The problem at this site is how to cover an exposed hydrophobic patch that has acidic side chains all around it. Burying nonpolar surface generally helps a complex form, but a carboxylate stripped of water needs a polar partner in return. The target is a single-stranded DNA-binding protein from an unclassified Gilliamella, and the binder is a nanobody (VHH). Every structure and outcome here comes from computation, with no laboratory measurement behind it.

Target sequence: MKNRVNLIGRLGKDAQLIITKNDSFMLAFSVATGGNKTLWHDVVFFNEEKIEKLESFLKKGALVDIEGYLNPREYERGGNTYKTCSVVANKILILDKPKDKEQPANIEQHHEYTSSINDVTIYDDDIPF

Starting nanobody: QVQLVESGGGSVQAGGSLRLSCAASGVTSRIFIMGWFRQAPGKQREFVAAIVVKSGSTYYADSVKGRFTITRDNAKNTMYLQMDSLKPEDTAVYYCNAFAKGSSGPSVKYWGQGTQVTVSS

The two are predicted to dock like this:
Amino acid sequence: MKNRVNLIGRLGKDAQLIITKNDSFMLAFSVATGGNKTLWHDVVFFNEEKIEKLESFLKKGALVDIEGYLNPREYERGGNTYKTCSVVANKILILDKPKDKEQPANIEQHHEYTSSINDVTIYDDDIPF
Amino acid sequence: QVQLVESGGGSVQAGGSLRLSCAASGVTSRIFIMGWFRQAPGKQREFVAAIVVKSGSTYYADSVKGRFTITRDNAKNTMYLQMDSLKPEDTAVYYCNAFAKGSSGPSVKYWGQGTQVTVSS
């Protein structure tokens, strides 16, 4: 059986640090993908030790490469059943850091990656996963 | 292996201010996140604020944004919560919390004993 998701996209706002029911910390954020039609994906990341390394880079406009899996679930509210789905990230790679600049969503930057090897190699990024 | 002691609680009228302190002792070099939680009578414990030790990034519950400020003095291993524009709804026992890296396992959580904050209207 296989459940894998890979996303490359930008954060629409800063990641939130959230307390789980087990009194642990996780990061939660939304990632925008797609061209003319923006698709938003809710992402959660549970590795507390790596949160310290990642949280300051997961800001509005950051470009990330996410590897994880889909986590669909149902919940009850007001007597109704609702469905939601998130991506549980196993690995997050920061492709474009917003360290000294805040960038609007979707601005790549054009770097695009261009083929520029630089963007792909994540020059300042030493987050291992 | 880490002990957390809160202080600075007390009673104040609505609109007033208090500053809570949380002193950490023991093996504090592994602490990477500290935070504040509160529990009002008859309610579940709720998150108030957190600070990431290395980066200094701060995070707040919506109910306290703009009124509360979390800071940390790394040299003293002490975290503070400045609470301004206090409301009766802020009445609760406030708990300090710390997350520390485990030596060979997952993170370990530590809790203080709590300090009472009472805001009268």

Numbering runs sequentially along each chain and follows no antibody scheme. The target presents L17, I19 and F25 on strands, with D23 nearby and a helical acidic stretch carrying E48, E49, E52 and E55. The binder's I33, A50 and F99 lie against target F25, while its framework residues F37 and F47 cover target I19 and R45 pairs with target D23. Each design is compared with the reference, the best design so far, which is initially the starting nanobody.

V52K, in CDR2, gives a large predicted loss. The valine rests against target E55, and the lysine variant has no reliable modelled pose. A positive charge beside a glutamate looks attractive, but this spot may need a compact side chain more than a long, charged one.

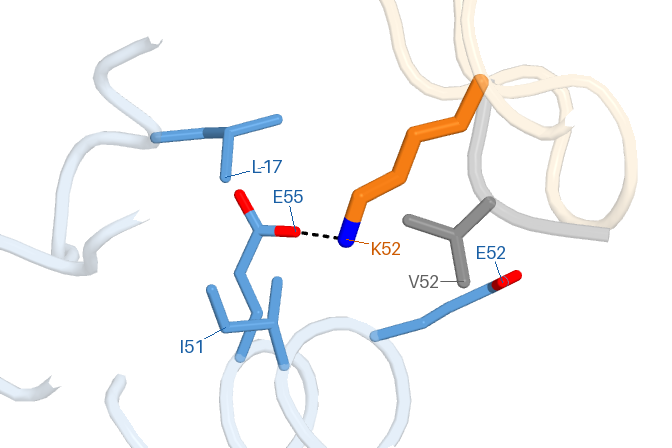
V52K near target L17, I51, E52 and E55, with the old side chain gray, the new one orange and target residues blue. Each close-up shows one of several predicted models, with close polar atoms joined by dashes; the description keeps to bonds found in a majority of the models.

S55T, also in CDR2, leaves predicted affinity about the same. Threonine keeps the hydroxyl and the hydrogen bond to target E55, and its extra methyl seems to be tolerated. The serine stays in the reference.

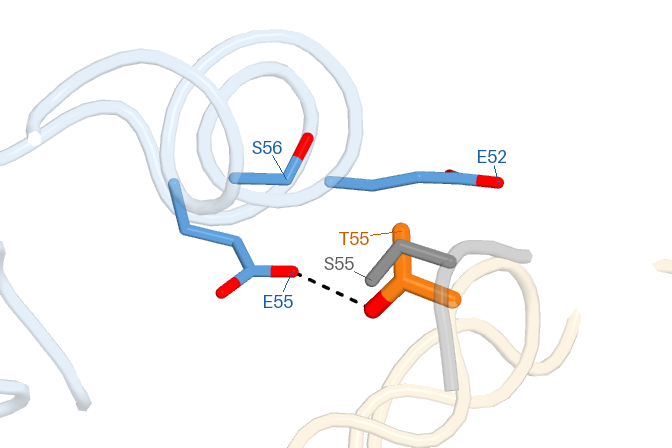
S55T with target E52, E55 and S56.

S55E/N97F is expected to reduce affinity. It replaces the serine bonded to target E55 and a CDR3 asparagine that only grazes target F25, and no dependable pose results. Repulsion between glutamates and crowding by the new ring are both plausible, and this pair cannot separate them.

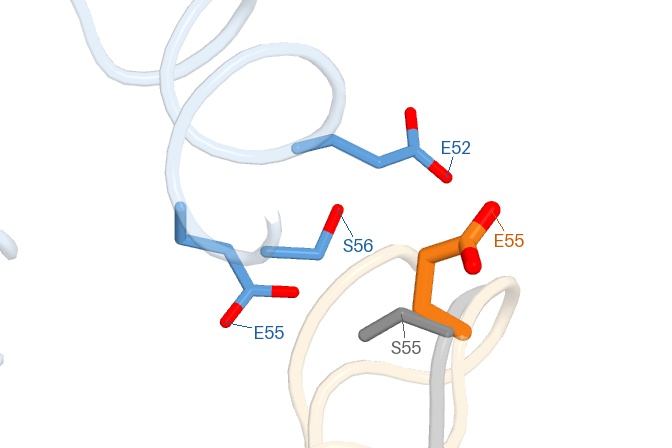
S55E laid onto the earlier design's pose, beside target E52, E55 and S56.

For I33A/F99I the outcome is a predicted loss. I33 in CDR1 contacts target F25, and F99 in CDR3 lies across target S24, F25 and E48. The variant cannot be placed with confidence. Shrinking both side chains probably leaves the target's ring poorly covered, though either substitution could be responsible.

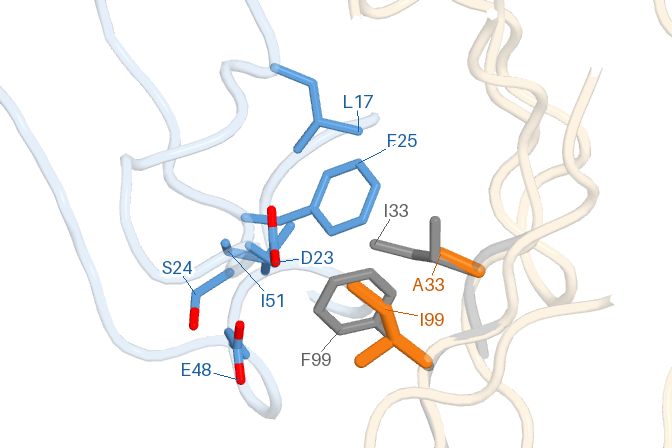
I33A/F99I laid onto the earlier design's pose, with target L17, D23, S24, F25, E48 and I51.

V52G is expected to reduce affinity sharply, again without a trustworthy pose. Glycine removes the side chain that meets target E55 and can make the backbone more flexible. Taken with V52K, this suggests that the valine's size and shape matter.

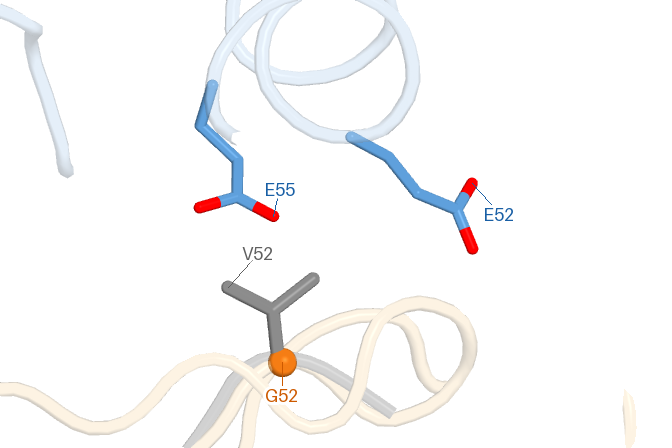
V52G laid onto the earlier design's pose, near target E52 and E55.

F32R, in CDR1, brings a predicted gain. The phenylalanine lies against target E48 and E52 without offering their charges a partner. Arginine still packs against E52, forms salt bridges with E49 and E52, and hydrogen bonds to the E49 backbone, a likely better match for this acidic helix. Binder K101 gives up its salt bridge to target E52, while binder K109 gains one to target E48. This design becomes the reference.

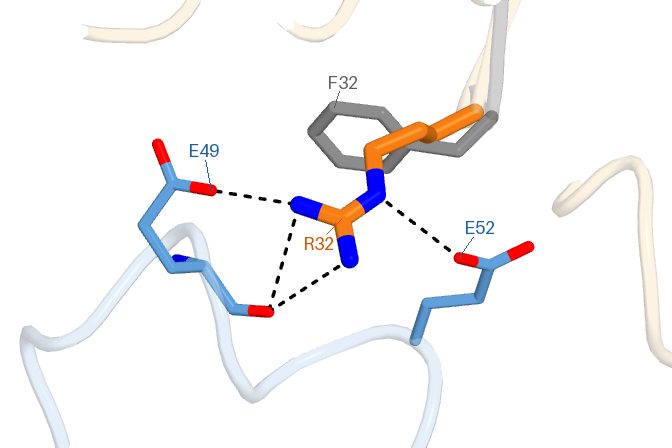
F32R with target E49 and E52, the old binder laid onto the new pose.

R32H/N97S produces a predicted loss. Histidine keeps only the packing against target E52, and serine at 97 makes no lasting contact. Binder K101 recovers its salt bridge to target E52, but K109 loses its own to target E48. Giving up the arginine's ion pairs may contribute, although the serine's share is unknown.

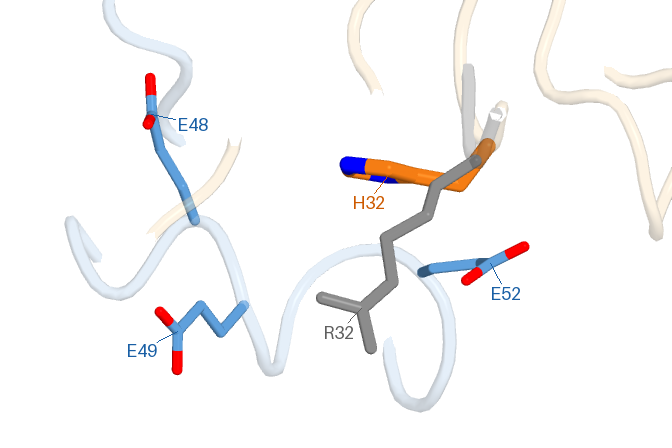
R32H with target E48, E49 and E52.

With I33K, the predicted loss is large, and the pose is too uncertain to read. Isoleucine offers target F25 a branched hydrocarbon surface. Lysine presumably fits less well and brings a charge that is costly to bury.

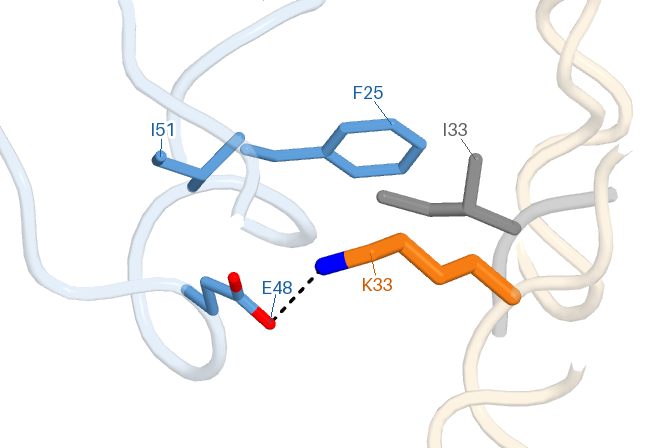
I33K near target F25, E48 and I51.

I33P is also expected to reduce affinity. Proline has no persistent contact with the target, and the binder shifts, with F37 leaving target I19 for D23 and F25. Although other residues now reach that ring, they apparently cannot replace the isoleucine, and proline may also distort the local backbone.

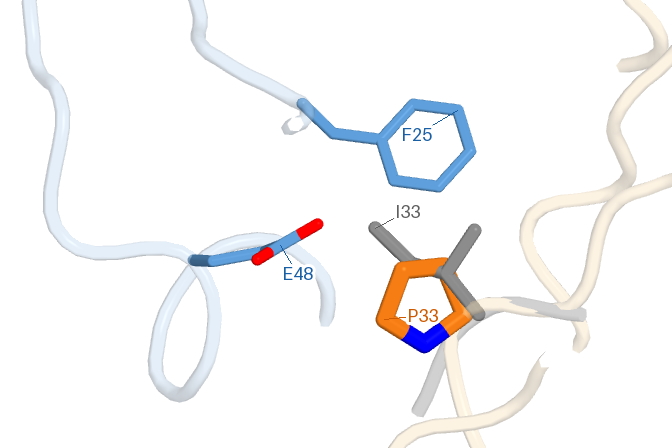
I33P with target F25 and E48, the old binder laid onto the new pose.

F99H is expected to enhance affinity. Histidine preserves the phenylalanine's packing on target F25 and E48 and adds hydrogen bonds to E48 and the backbone of target D23. A flat ring with polar nitrogens seems well suited to this border between nonpolar and acidic surface. Binder F37, F47 and A50 also gain contact with target F25, while the K109 salt bridge to target E48 goes. The reference now carries F32R/F99H.

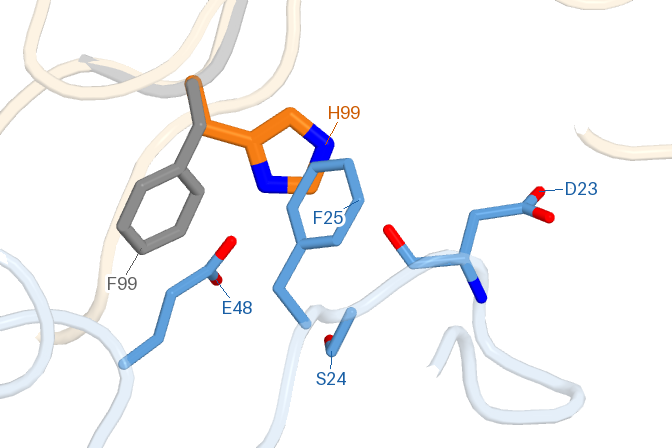
F99H with target D23, S24, F25 and E48, the old binder laid onto the new pose.

N97V/K101Y, both in CDR3, leads to a large predicted loss. K101 has no stable contact in the reference, whereas tyrosine hydrogen bonds to target E48 and packs against E48 and E49. Valine at 97 makes no steady contact. Binder H99 loses its packing on target E48, and F37 leaves target F25. The new contacts may displace more useful ones, and a positive charge is gone too, but neither substitution is isolated.

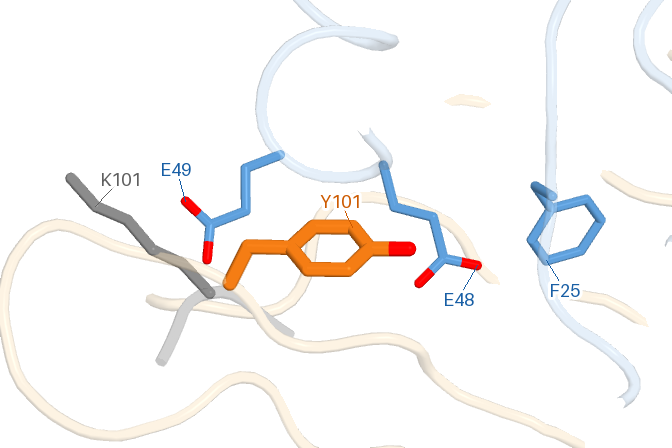
K101Y with target F25, E48 and E49, the old binder laid onto the new pose.

S57V/K109R is expected to reduce affinity greatly and yields no credible pose. S57 in CDR2 hydrogen bonds to target E55, which a valine side chain cannot do. K109 in CDR3 lies along target D23 and bonds to S24 and the N22 backbone, an arrangement the bulkier arginine may not reproduce. Either could explain the result.

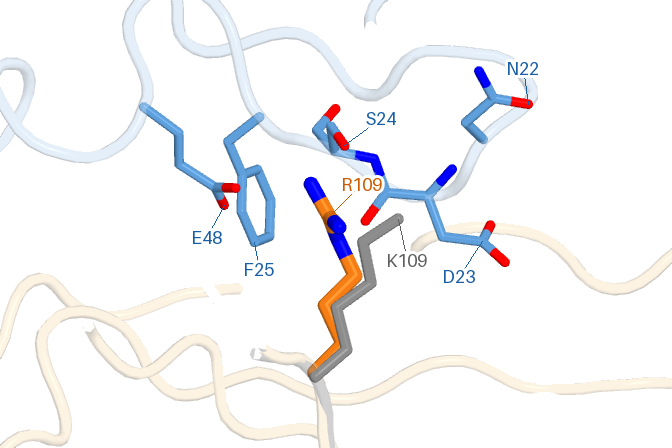
K109R laid onto the earlier design's pose, with target N22, D23, S24, F25 and E48.

N97F on its own gives a predicted loss. The new ring does pack against target F25, which asparagine hardly reaches, but the pose moves and binder F37, F47 and A50 all lose that residue. One added contact seems to come at the expense of the existing cluster. This substitution may therefore have contributed to the S55E/N97F result.

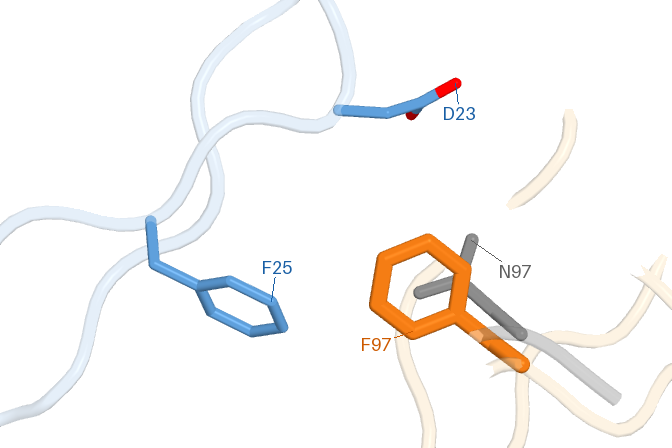
N97F with target D23 and F25.

S55A makes essentially no difference to predicted affinity. Alanine cannot form the serine's hydrogen bond to target E55 and only brushes E55 and S56. That bond appears dispensable, perhaps because other CDR2 residues also serve the glutamate. The reference is unchanged.

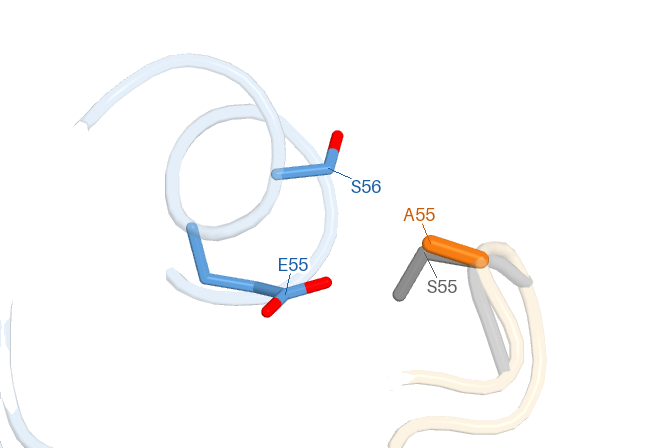
S55A with target E55 and S56, the old binder laid onto the new pose.

A large predicted loss follows from I33Y/S57H. Tyrosine reaches beyond target F25 to E48, I51 and E52, hydrogen bonding to the helix backbone. Histidine keeps the bond to target E55 and adds packing on E55 and S56. Yet binder F37 and F47 come off target F25, and V52 comes off target E52. The larger side chains may disturb the surrounding fit, though their separate effects are unknown.

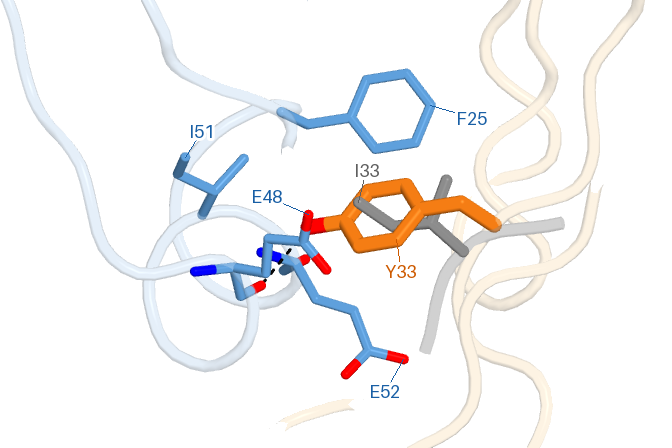
I33Y with target F25, E48, I51 and E52.

H99Y is expected to reduce affinity substantially. Tyrosine retains only packing on target E48, losing the histidine's hydrogen bonds and its contact with target S24 and F25. Binder F47 and A50 also leave F25. Since phenylalanine can sit against that ring, the added hydroxyl probably makes tyrosine too long for the space.

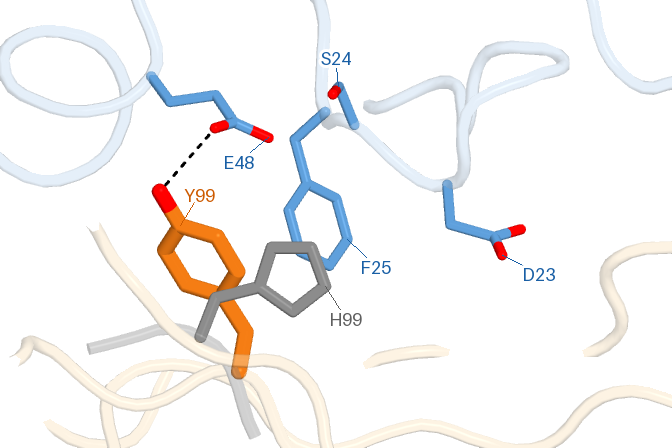
H99Y with target D23, S24, F25 and E48.

R32H/S57D delivers a predicted gain. Position 32 trades its salt bridge to target E52 for packing and a hydrogen bond on target E48, and binder K101 takes over the pairing with E52. Aspartate at 57 gives up the serine's hydrogen bond and sits close to the like charge of target E55, but forms a salt bridge with target K59. That ion pair may outweigh the repulsion. Because R32H also appears in a pair with a predicted loss, and neither substitution is tested alone, the credit belongs to the combination. Both enter the reference.

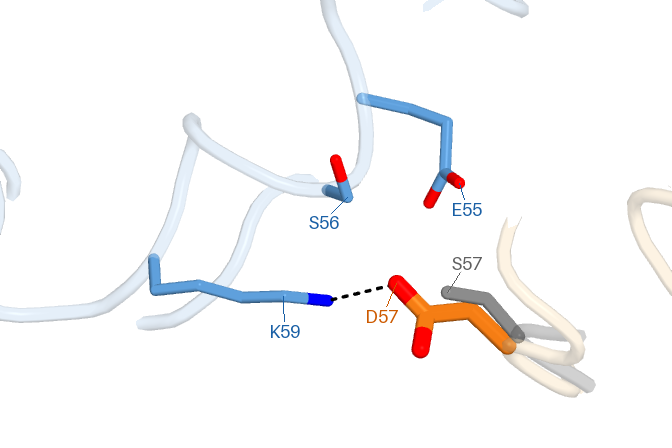
S57D with target E55, S56 and K59.

K54A/Y59F, in CDR2, leaves predicted affinity level with the reference. Alanine touches target E52 as the lysine does. Phenylalanine loses the tyrosine's hydrogen bond to target E55 but packs against it and stays on target Q16 and L17. The charge and the hydroxyl seem dispensable together, and the pair is not carried forward.

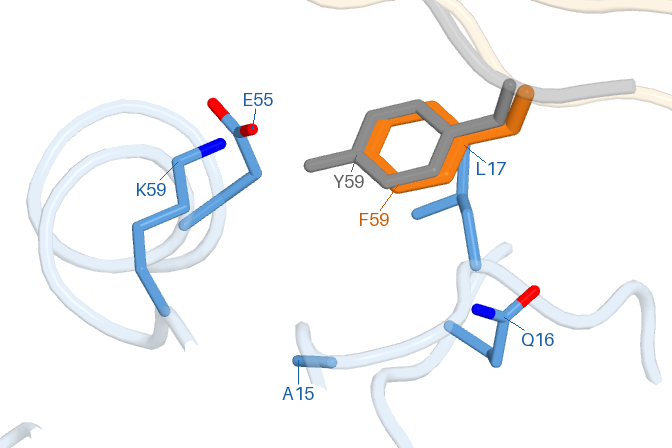
Y59F with target A15, Q16, L17, E55 and K59.

The best design overall is F32H/S57D/F99H, which has a confidently modelled interface and a large predicted gain over the starting nanobody.

Final sequence: QVQLVESGGGSVQAGGSLRLSCAASGVTSRIHIMGWFRQAPGKQREFVAAIVVKSGDTYYADSVKGRFTITRDNAKNTMYLQMDSLKPEDTAVYYCNAHAKGSSGPSVKYWGQGTQVTVSS

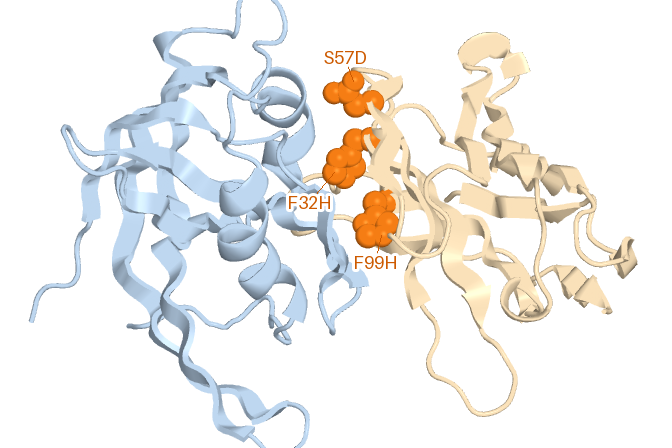
The whole final complex, with the target pale blue, the binder pale orange and side chains that differ from the start as orange spheres.

The predictions favor a close-fitting cover for target F25, built from binder I33, F37, F47, A50 and H99. Position 33 does best with its branched aliphatic side chain, and position 99 with a small ring that can also hydrogen bond to target E48 and the D23 backbone. Valine is preferred at 52 over both glycine and lysine, and asparagine at 97 over phenylalanine.

Around that core, they favor polar partners for the target's charges: arginine at 32, or histidine there together with aspartate at 57 reaching target K59. The best design also keeps R45, K101, S107 and K109 facing the acidic rim, although their individual contributions are untested. Position 55 accepts serine, threonine or alanine, and 54 and 59 tolerate alanine and phenylalanine as a pair. The things to avoid are lysine or proline at 33, tyrosine at 99, and added bulk that gains a local contact while pulling the rest of the binder off target F25.